# Binding an exposed strand edge on YoeB

The edge of a β-sheet offers backbone hydrogen bonds to almost any strand that lines up beside it, so a binder has to recognize it through the surrounding side chains. On the bacterial endoribonuclease YoeB, that posed a mixed chemical problem: the N-terminal strand and the helix after it placed aromatic, aliphatic, acidic and basic groups close together.

Target sequence: MRLVWDPSAWEDYTHWQTIDRRVLKRVNTLIDSCLREPFAGIGKPEQLKYGAQGAWSRRITDEHRLVYLVDGDDLVILQARYHY

Starting minibinder, 94 residues: NNGEPMSEEAYDELVRAVASLYGGRLSPEVLRAFRRGAERHVEALARSGEPYVDIRLDEQPGIPQAHPNIIYEIRLLKDPKTGRVSFRIFQRIQ

This is the structural model for those sequences.
């Protein structure tokens, strides 16, 4: 499975690289879990009813979510900061 | 957009994304050359019937492999309704 970044998700990811390495580590752990099992695992994966069709969410922290979807063989990261 | 498939702001966003991937290690000259190459790819994609094109970063002039065993590509995507081009960043394990 390939890892794909929307530009805004890439900005979120690089934000964590400079601001909070603990959050970055959590984001990486969640992504690794998604690459193995995109719809099950850590972070309480939940399918979103609104927004990009087929998108899922996992908890990074109380304030932040990892939002992603599976498109064929691609894991597309849509957001890695904030809620919603 | 003034009929251009990708705006100046979108090119700035693309160059910023590539620069941040390399942690500021790419010179302004390399980034300018990358932007010019990206402009050529966007123009070609806009004239083609193809929905996207992939640019492998470590094959571009002056751009090394960013991380061992990881290939980074820029996918330029053409919106079939508007003809506007956006981008995504792909990574895969070699």
């Amino acid at each position: 499975m390939r890892l794909v970044w929307d530009p805004s998700a890439w900005e979120d990811y690089t934000h964590w690289q400079t601001i909070d390495r603990r959050v970055l580590k959590r984001v990486n752990t969640l992504i690794d879990s998604c690459l193995r099992e995109p719809f099950a695992g850590i972070g309480k994966p939940e399918q979103l009813k609104y927004g990009a069709q087929g998108a899922w969410s996992r908890r990074i922290t109380d304030e932040h979510r990892l939002v992603y979807l599976v498109d064929g063989d691609d894991l597309v990261i849509l957001q890695a900061r904030y809620h919603y | 957009n003034n009929g251009e498939p990708m705006s100046e702001e979108a090119y700035d966003e693309l160059v910023r994304a590539v620069a941040s991937l390399y942690g500021g290690r790419l010179s302004p000259e390399v980034l300018r050359a990358f932007r010019r190459g990206a402009e050529r790819h966007v123009e070609a994609l806009a004239r083609s019937g193809e929905p996207y094109v992939d640019i492998r970063l470590d094959e571009q002039p002056g751009i090394p492999q960013a991380h061992p065993n990881i290939i980074y590509e820029i996918r330029l995507l053409k919106d079939p309704k508007t003809g506007r081009v956006s981008f995504r960043i792909f990574q895969r394990i070699q």

In the starting design, the binder's third strand paired with the backbone of target Leu3 and Trp5, while its first helix lay by target Trp10 and Glu11. Each trial altered the best design so far, called the reference, and was compared with it. All structures and binding effects described here were predicted by computation, and none was measured.

## The paired strand

The first trial made F90E, replacing a binder phenylalanine that rested against target Arg2 and Val4. Predicted binding was essentially unchanged, and the substitution was not kept. Glu90 still touched both residues and formed a salt bridge with Arg2, but it also sat near target Asp74. Attraction and repulsion may have roughly cancelled.

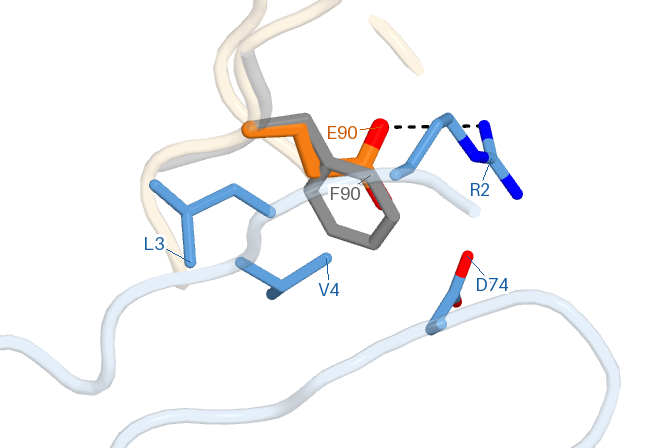
F90E beside target Arg2, Leu3, Val4 and Asp74, with the old side chain in gray, the new one in orange and target residues in blue. These views use one predicted model apiece and draw its polar contacts as dashes; some don't hold up in repeat predictions, and the text doesn't count them.

Next came R88F/Q91W. Binder Arg88 lay along target Val4, Trp5 and Asp6, forming a salt bridge with the aspartate. Binder Gln91 touched target Leu3, paired with its backbone and hydrogen-bonded to Trp5. The variant ranked far worse and could not be placed reliably on YoeB. Losing polar interactions and adding bulk were both plausible causes, but the two substitutions could not be judged separately.

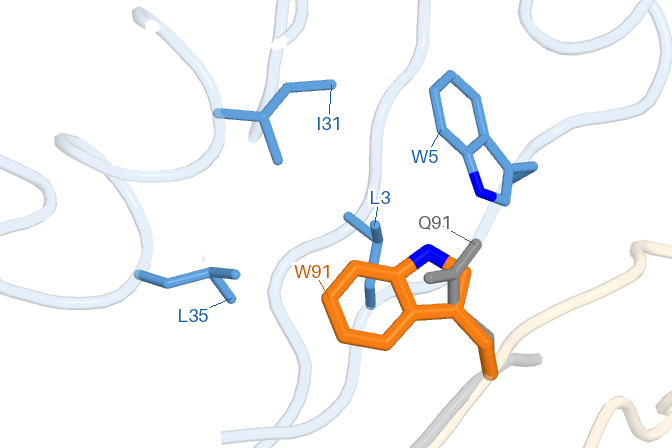
Q91W laid onto the reference pose, with target Leu3, Trp5, Ile31 and Leu35.

I89V shortened a binder isoleucine that paired with the backbone of target Trp5 and nestled against both Trp5 and Trp10. This was expected to be a much weaker binder. No dependable bound structure emerged. Valine suits strands well, so the likelier problem was that its smaller side chain left a gap beside the tryptophans.

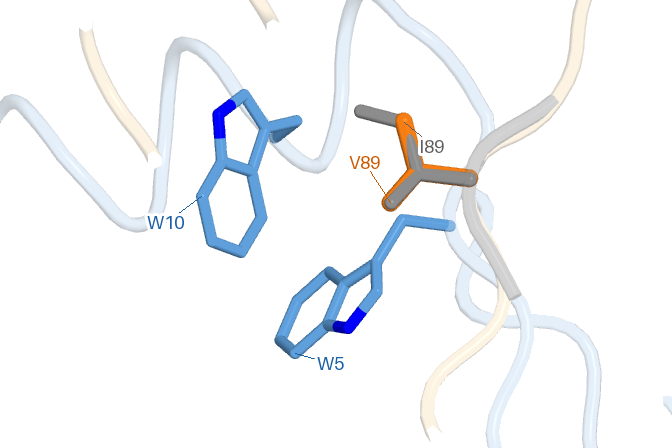
I89V laid onto the reference pose, with target Trp5 and Trp10.

Q91M changed only the binder glutamine that met target Leu3 and Trp5. Predicted binding was sharply reduced, and the binding geometry became uncertain. Methionine has a similar reach but no amide, which suggested that the hydrogen bond to Trp5 mattered more than filling the space.

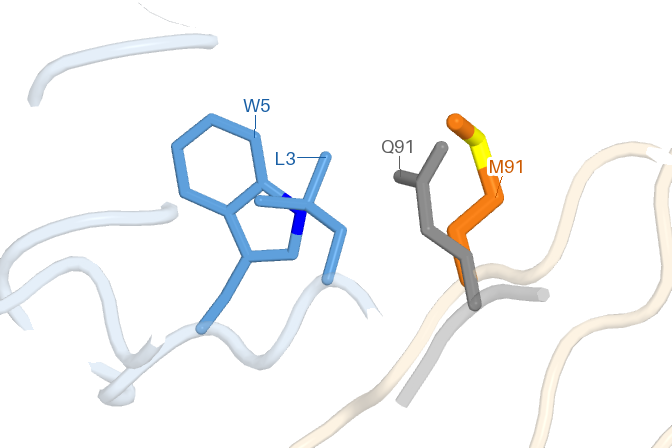
Q91M superimposed on the reference pose, beside target Leu3 and Trp5.

R92T replaced a binder arginine that lay against target Arg2. The variant ranked far better and became the reference. Thr92 only grazed Arg2, so added contact did not explain the gain. Removing a positive charge from beside another may have helped, as may threonine's preference for strands.

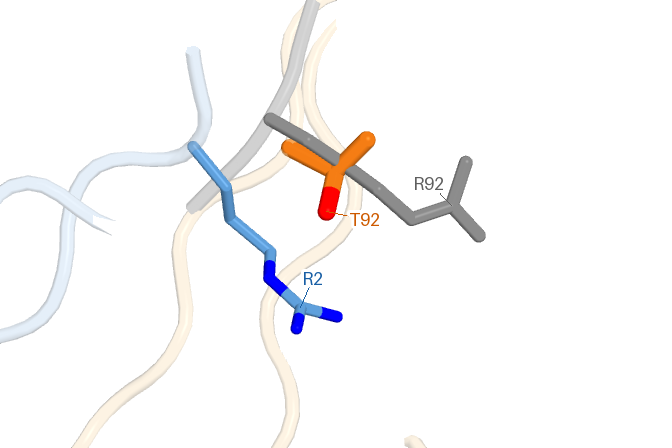
R92T next to target Arg2.

## The helix beside target Trp10

With Thr92 in place, S20N enlarged a serine on the binder's first helix that hydrogen-bonded to target Trp10. The result was a poorer predicted binder. Asn20 lost that bond and merely brushed Trp10 and Thr14. Although asparagine is polar, its hydrogen-bonding atoms extend farther than serine's hydroxyl and probably missed the required geometry.

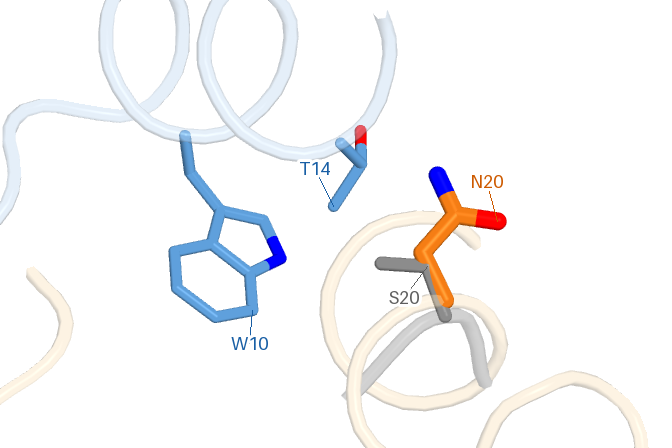
S20N with target Trp10 and Thr14.

S20L exchanged the same serine, the partner of target Trp10, for a hydrophobic residue. Predicted binding was greatly reduced, so Ser20 stayed. Leu20 settled against target Thr14, which apparently did not repay the lost hydrogen bond. Both trials pointed to a need for a small polar side chain here.

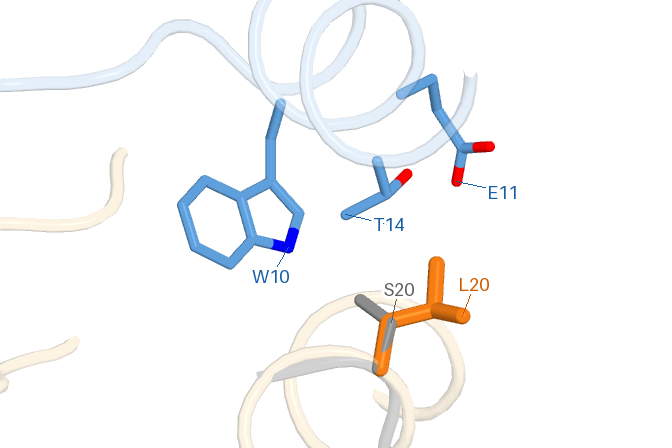
S20L with target Trp10, Glu11 and Thr14.

## Where strand and helix meet the target

Q91H offered a polar ring in place of the binder amide that hydrogen-bonded to target Trp5 beside Leu3. It ranked far worse, with no trustworthy placement on the target. Histidine can form hydrogen bonds, so polarity alone seemed insufficient. Glutamine's length and flexibility probably mattered too.

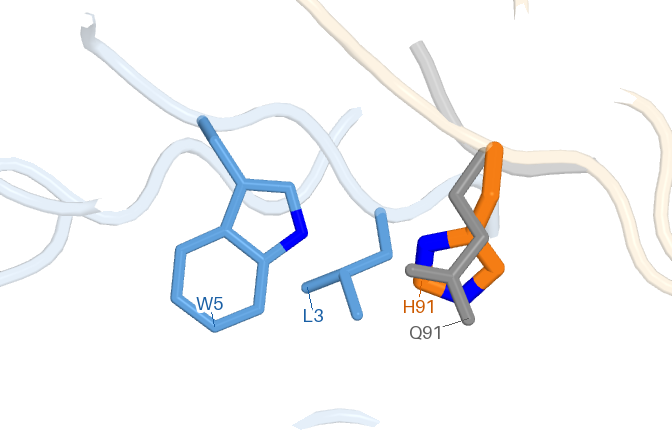
Q91H laid onto the reference pose, near target Leu3 and Trp5.

R88V put a short, branched residue where the binder arginine had spanned target Val4, Trp5 and Asp6. The substitution was expected to hurt badly. Val88 retained contact only with Val4, and the salt bridge to Asp6 disappeared. Binder Arg16 also lost its salt bridge to target Glu11, and binder Glu13 no longer sat near that glutamate. These more distant changes suggested that Arg88 helped set the position of the whole binder.

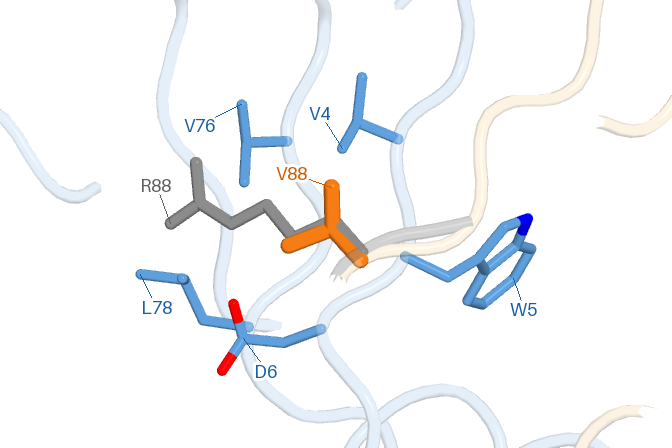
R88V among target Val4, Trp5, Asp6, Val76 and Leu78.

L21W/Q91F introduced aromatic rings at binder Leu21, which touched target Trp10, and at Gln91, the partner of target Leu3 and Trp5. This was a far poorer predicted binder, and its bound arrangement was unresolved. Given the earlier trials, losing Gln91 could have been enough, leaving the effect of Trp21 unknown.

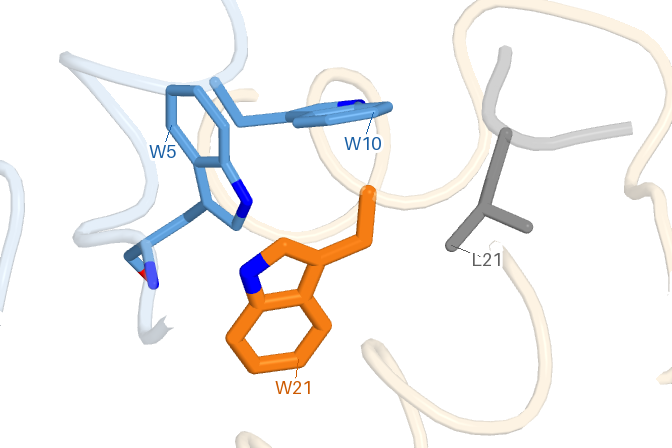
L21W superimposed on the reference pose, with target Trp5 and Trp10.

F87M/F90E replaced two binder phenylalanines, the first against target Pro7 and the second against Arg2 and Val4. Predicted binding fell steeply, and no convincing complex was obtained. Since F90E alone had made little difference, suspicion fell on the loss of the ring against Pro7. However, that earlier trial still had Arg92 nearby, so F87M could not be singled out.

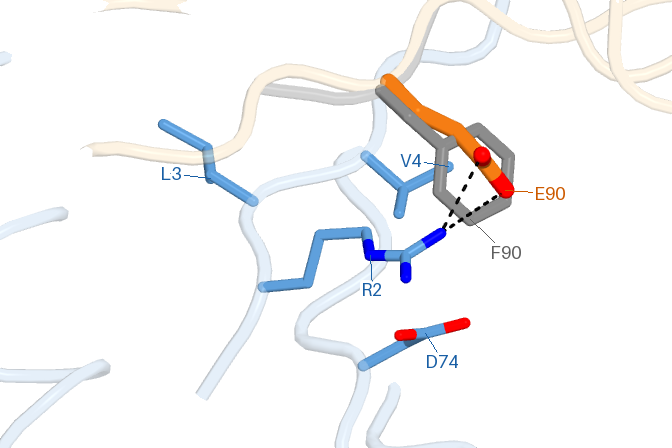
F90E with target Arg2, Leu3, Val4 and Asp74.

Q91L placed a branched hydrocarbon where the binder glutamine met target Leu3 and Trp5. The variant was expected to be a much weaker binder, and its position on YoeB was unclear. Leucine might seem a natural neighbor for Leu3, but like methionine and histidine it presumably could not reproduce the amide's bond to Trp5.

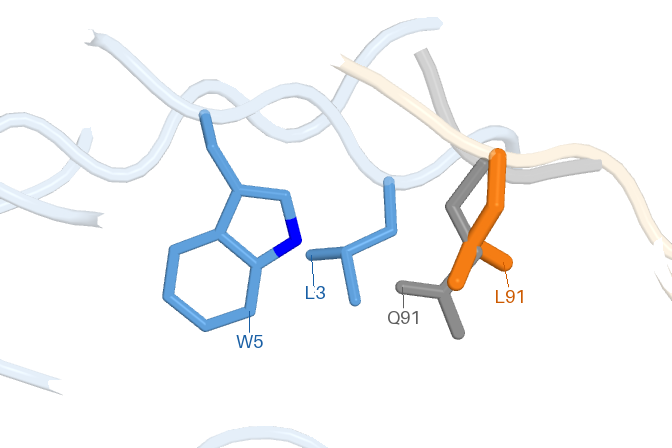
Q91L laid onto the reference pose, beside target Leu3 and Trp5.

L21I/F90Y reshaped the binder leucine against target Trp10 and added a hydroxyl to the ring against target Arg2 and Val4. Predicted binding was greatly improved, and both substitutions joined Thr92 in the reference. Ile21 and Tyr90 touched the same residues as their predecessors, so the contacts gave no clear explanation. A closer fit to Trp10 or a more polar ring beside Arg2 could have contributed, but neither substitution was tried alone.

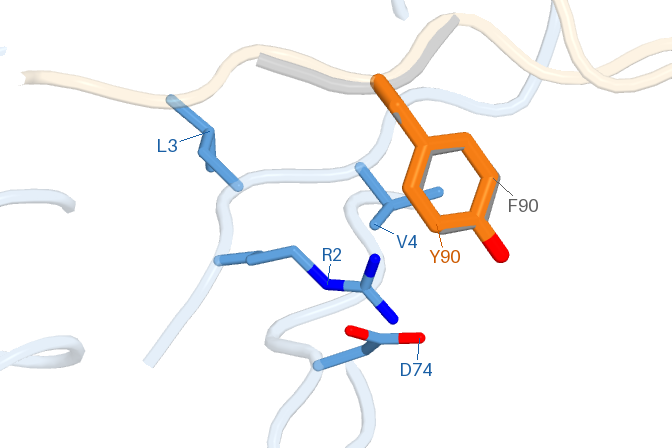
F90Y beside target Arg2, Leu3, Val4 and Asp74.

## The helix rim and the loops

E13D shortened a binder glutamate that, in this reference, touched target Pro7 and lay near the negative charge of Glu11. The variant ranked about the same and was set aside. Asp13 lost the Pro7 contact but remained close to Glu11. Any repulsion probably persisted, and the contact with proline appeared to count for little.

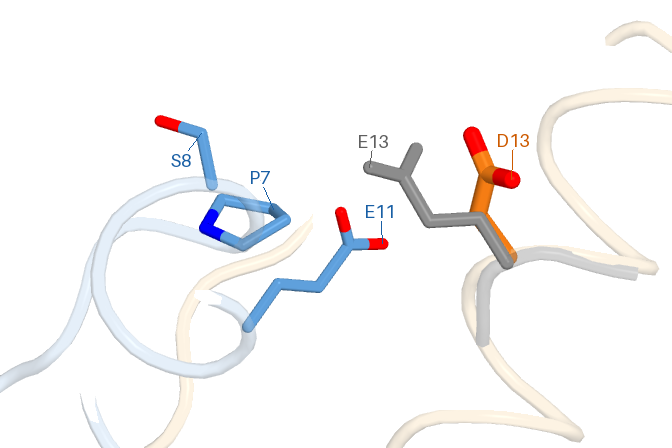
E13D near target Pro7, Ser8 and Glu11.

I63F enlarged a binder loop residue that had no consistent contact with YoeB. Predicted binding was about level, and Ile63 was retained. Phe63 did not engage the target either, so its extra hydrophobic surface presumably had nothing to add to the interface.

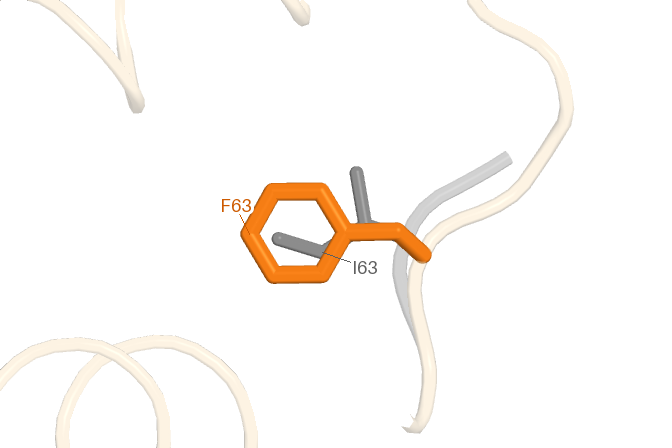
I63F, with no target residue close enough to be drawn.

K81E reversed the charge of another binder loop residue without a steady target partner. It was expected neither to help nor to hurt, and was not carried forward. Glu81 stayed out of the interface. Elsewhere, binder Tyr90 gained a hydrogen bond to target Asp74, showing that an extra modelled bond need not improve a design's rank.

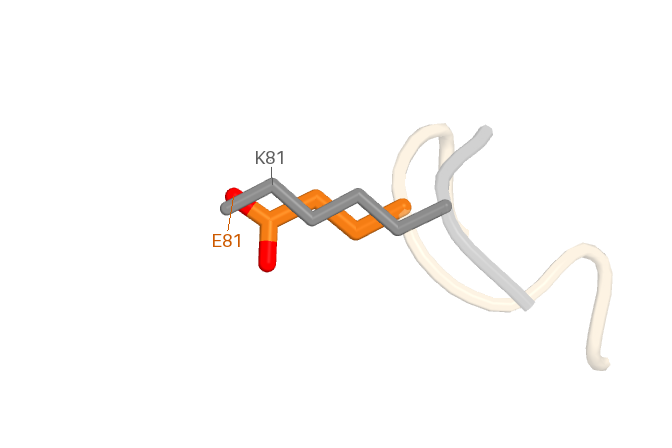
K81E, with no target residue near enough to show.

## The sheet and the target's N-terminal segment

F87P/I89Y changed the binder ring that covered target Pro7 and the isoleucine seated against Trp5 and Trp10. The pair ranked far worse and yielded no reliable binding mode. Proline lacks a backbone NH and often disrupts strands, while tyrosine may have been too large for the space by the tryptophans. Either or both could have been responsible.

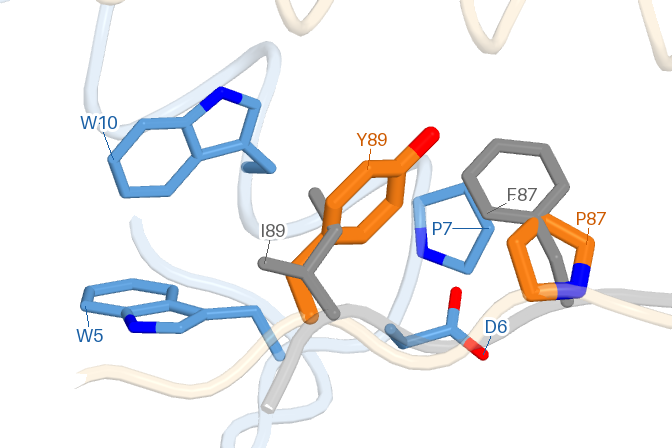
F87P/I89Y with target Trp5, Asp6, Pro7 and Trp10.

R75M removed a positive charge on the binder's second strand that sat close to target Arg2. Predicted binding was reduced, and Arg75 stayed. Met75 made no lasting target contact. The contacts did not explain this result, since separating like charges would ordinarily be favorable. The arginine may have supported the binder's own structure or contributed to longer-range electrostatics.

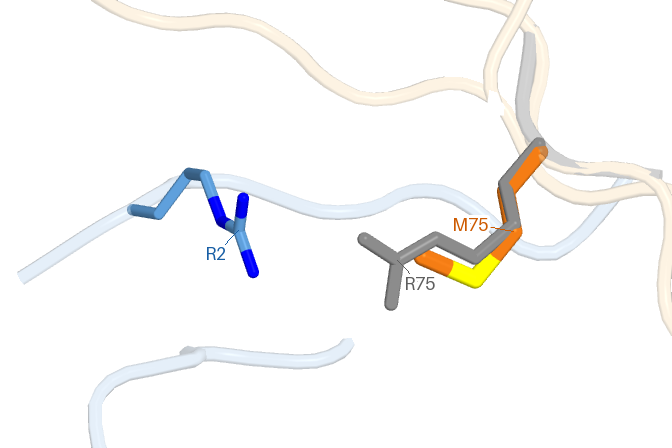
R75M near target Arg2.

I93P replaced an isoleucine at the end of the binder's third strand that had no regular contact with YoeB. The variant was a better predicted binder and became the reference. Pro93 lightly touched target Met1, and binder Thr92 now rested against Arg2. Proline's restricted backbone may have steadied this end of the strand, beyond the residues that paired with the target.

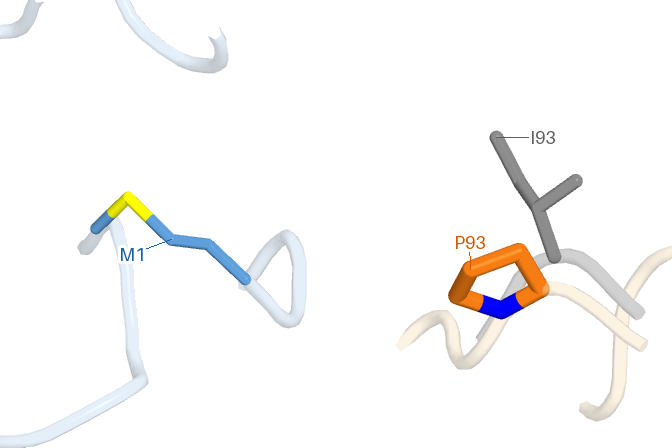
I93P beside target Met1.

## What YoeB wants from a binder

The best design overall carried L21I/F90Y/R92T/I93P. It ranked far better than the start, and its interface was predicted with confidence.

Final sequence: NNGEPMSEEAYDELVRAVASIYGGRLSPEVLRAFRRGAERHVEALARSGEPYVDIRLDEQPGIPQAHPNIIYEIRLLKDPKTGRVSFRIYQTPQ

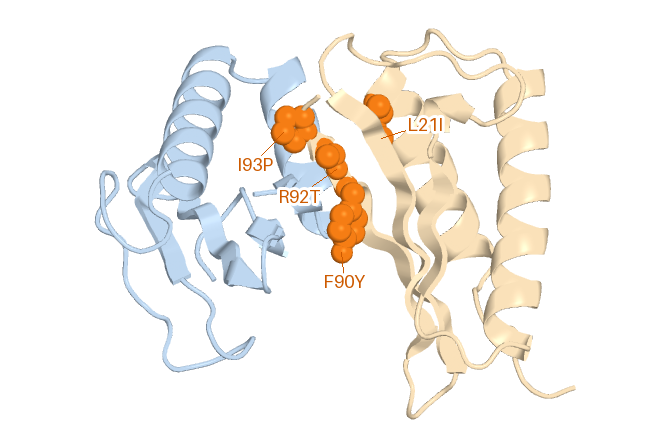
The final complex, with YoeB in pale blue, the binder in pale orange and side chains that differ from the start as orange spheres.

The predictions favored a binder strand paired with the backbone of target Leu3 and Trp5, carrying closely matched side chains. Position 88 called for a long, positive residue that reached target Asp6, position 89 for isoleucine's full hydrophobic shape against Trp5 and Trp10, and position 91 for glutamine's amide beside Trp5. Binder Phe87 covered target Pro7, although its contribution was never isolated.

On the binder helix, the preferred arrangement had a small hydroxyl at position 20 and an aliphatic residue at 21, both meeting target Trp10, with Arg16 forming a salt bridge to target Glu11. Near the target's N-terminus, the predictions favored neutral Thr92 followed by Pro93. They also favored Tyr90, in combination with Ile21.

The changes to avoid were shortening Arg88 or Ile89, enlarging Ser20, and replacing Gln91, even with histidine. Removing a like charge was not a dependable rule: near target Arg2, the predictions favored exchanging binder Arg92 for threonine but keeping Arg75 over methionine.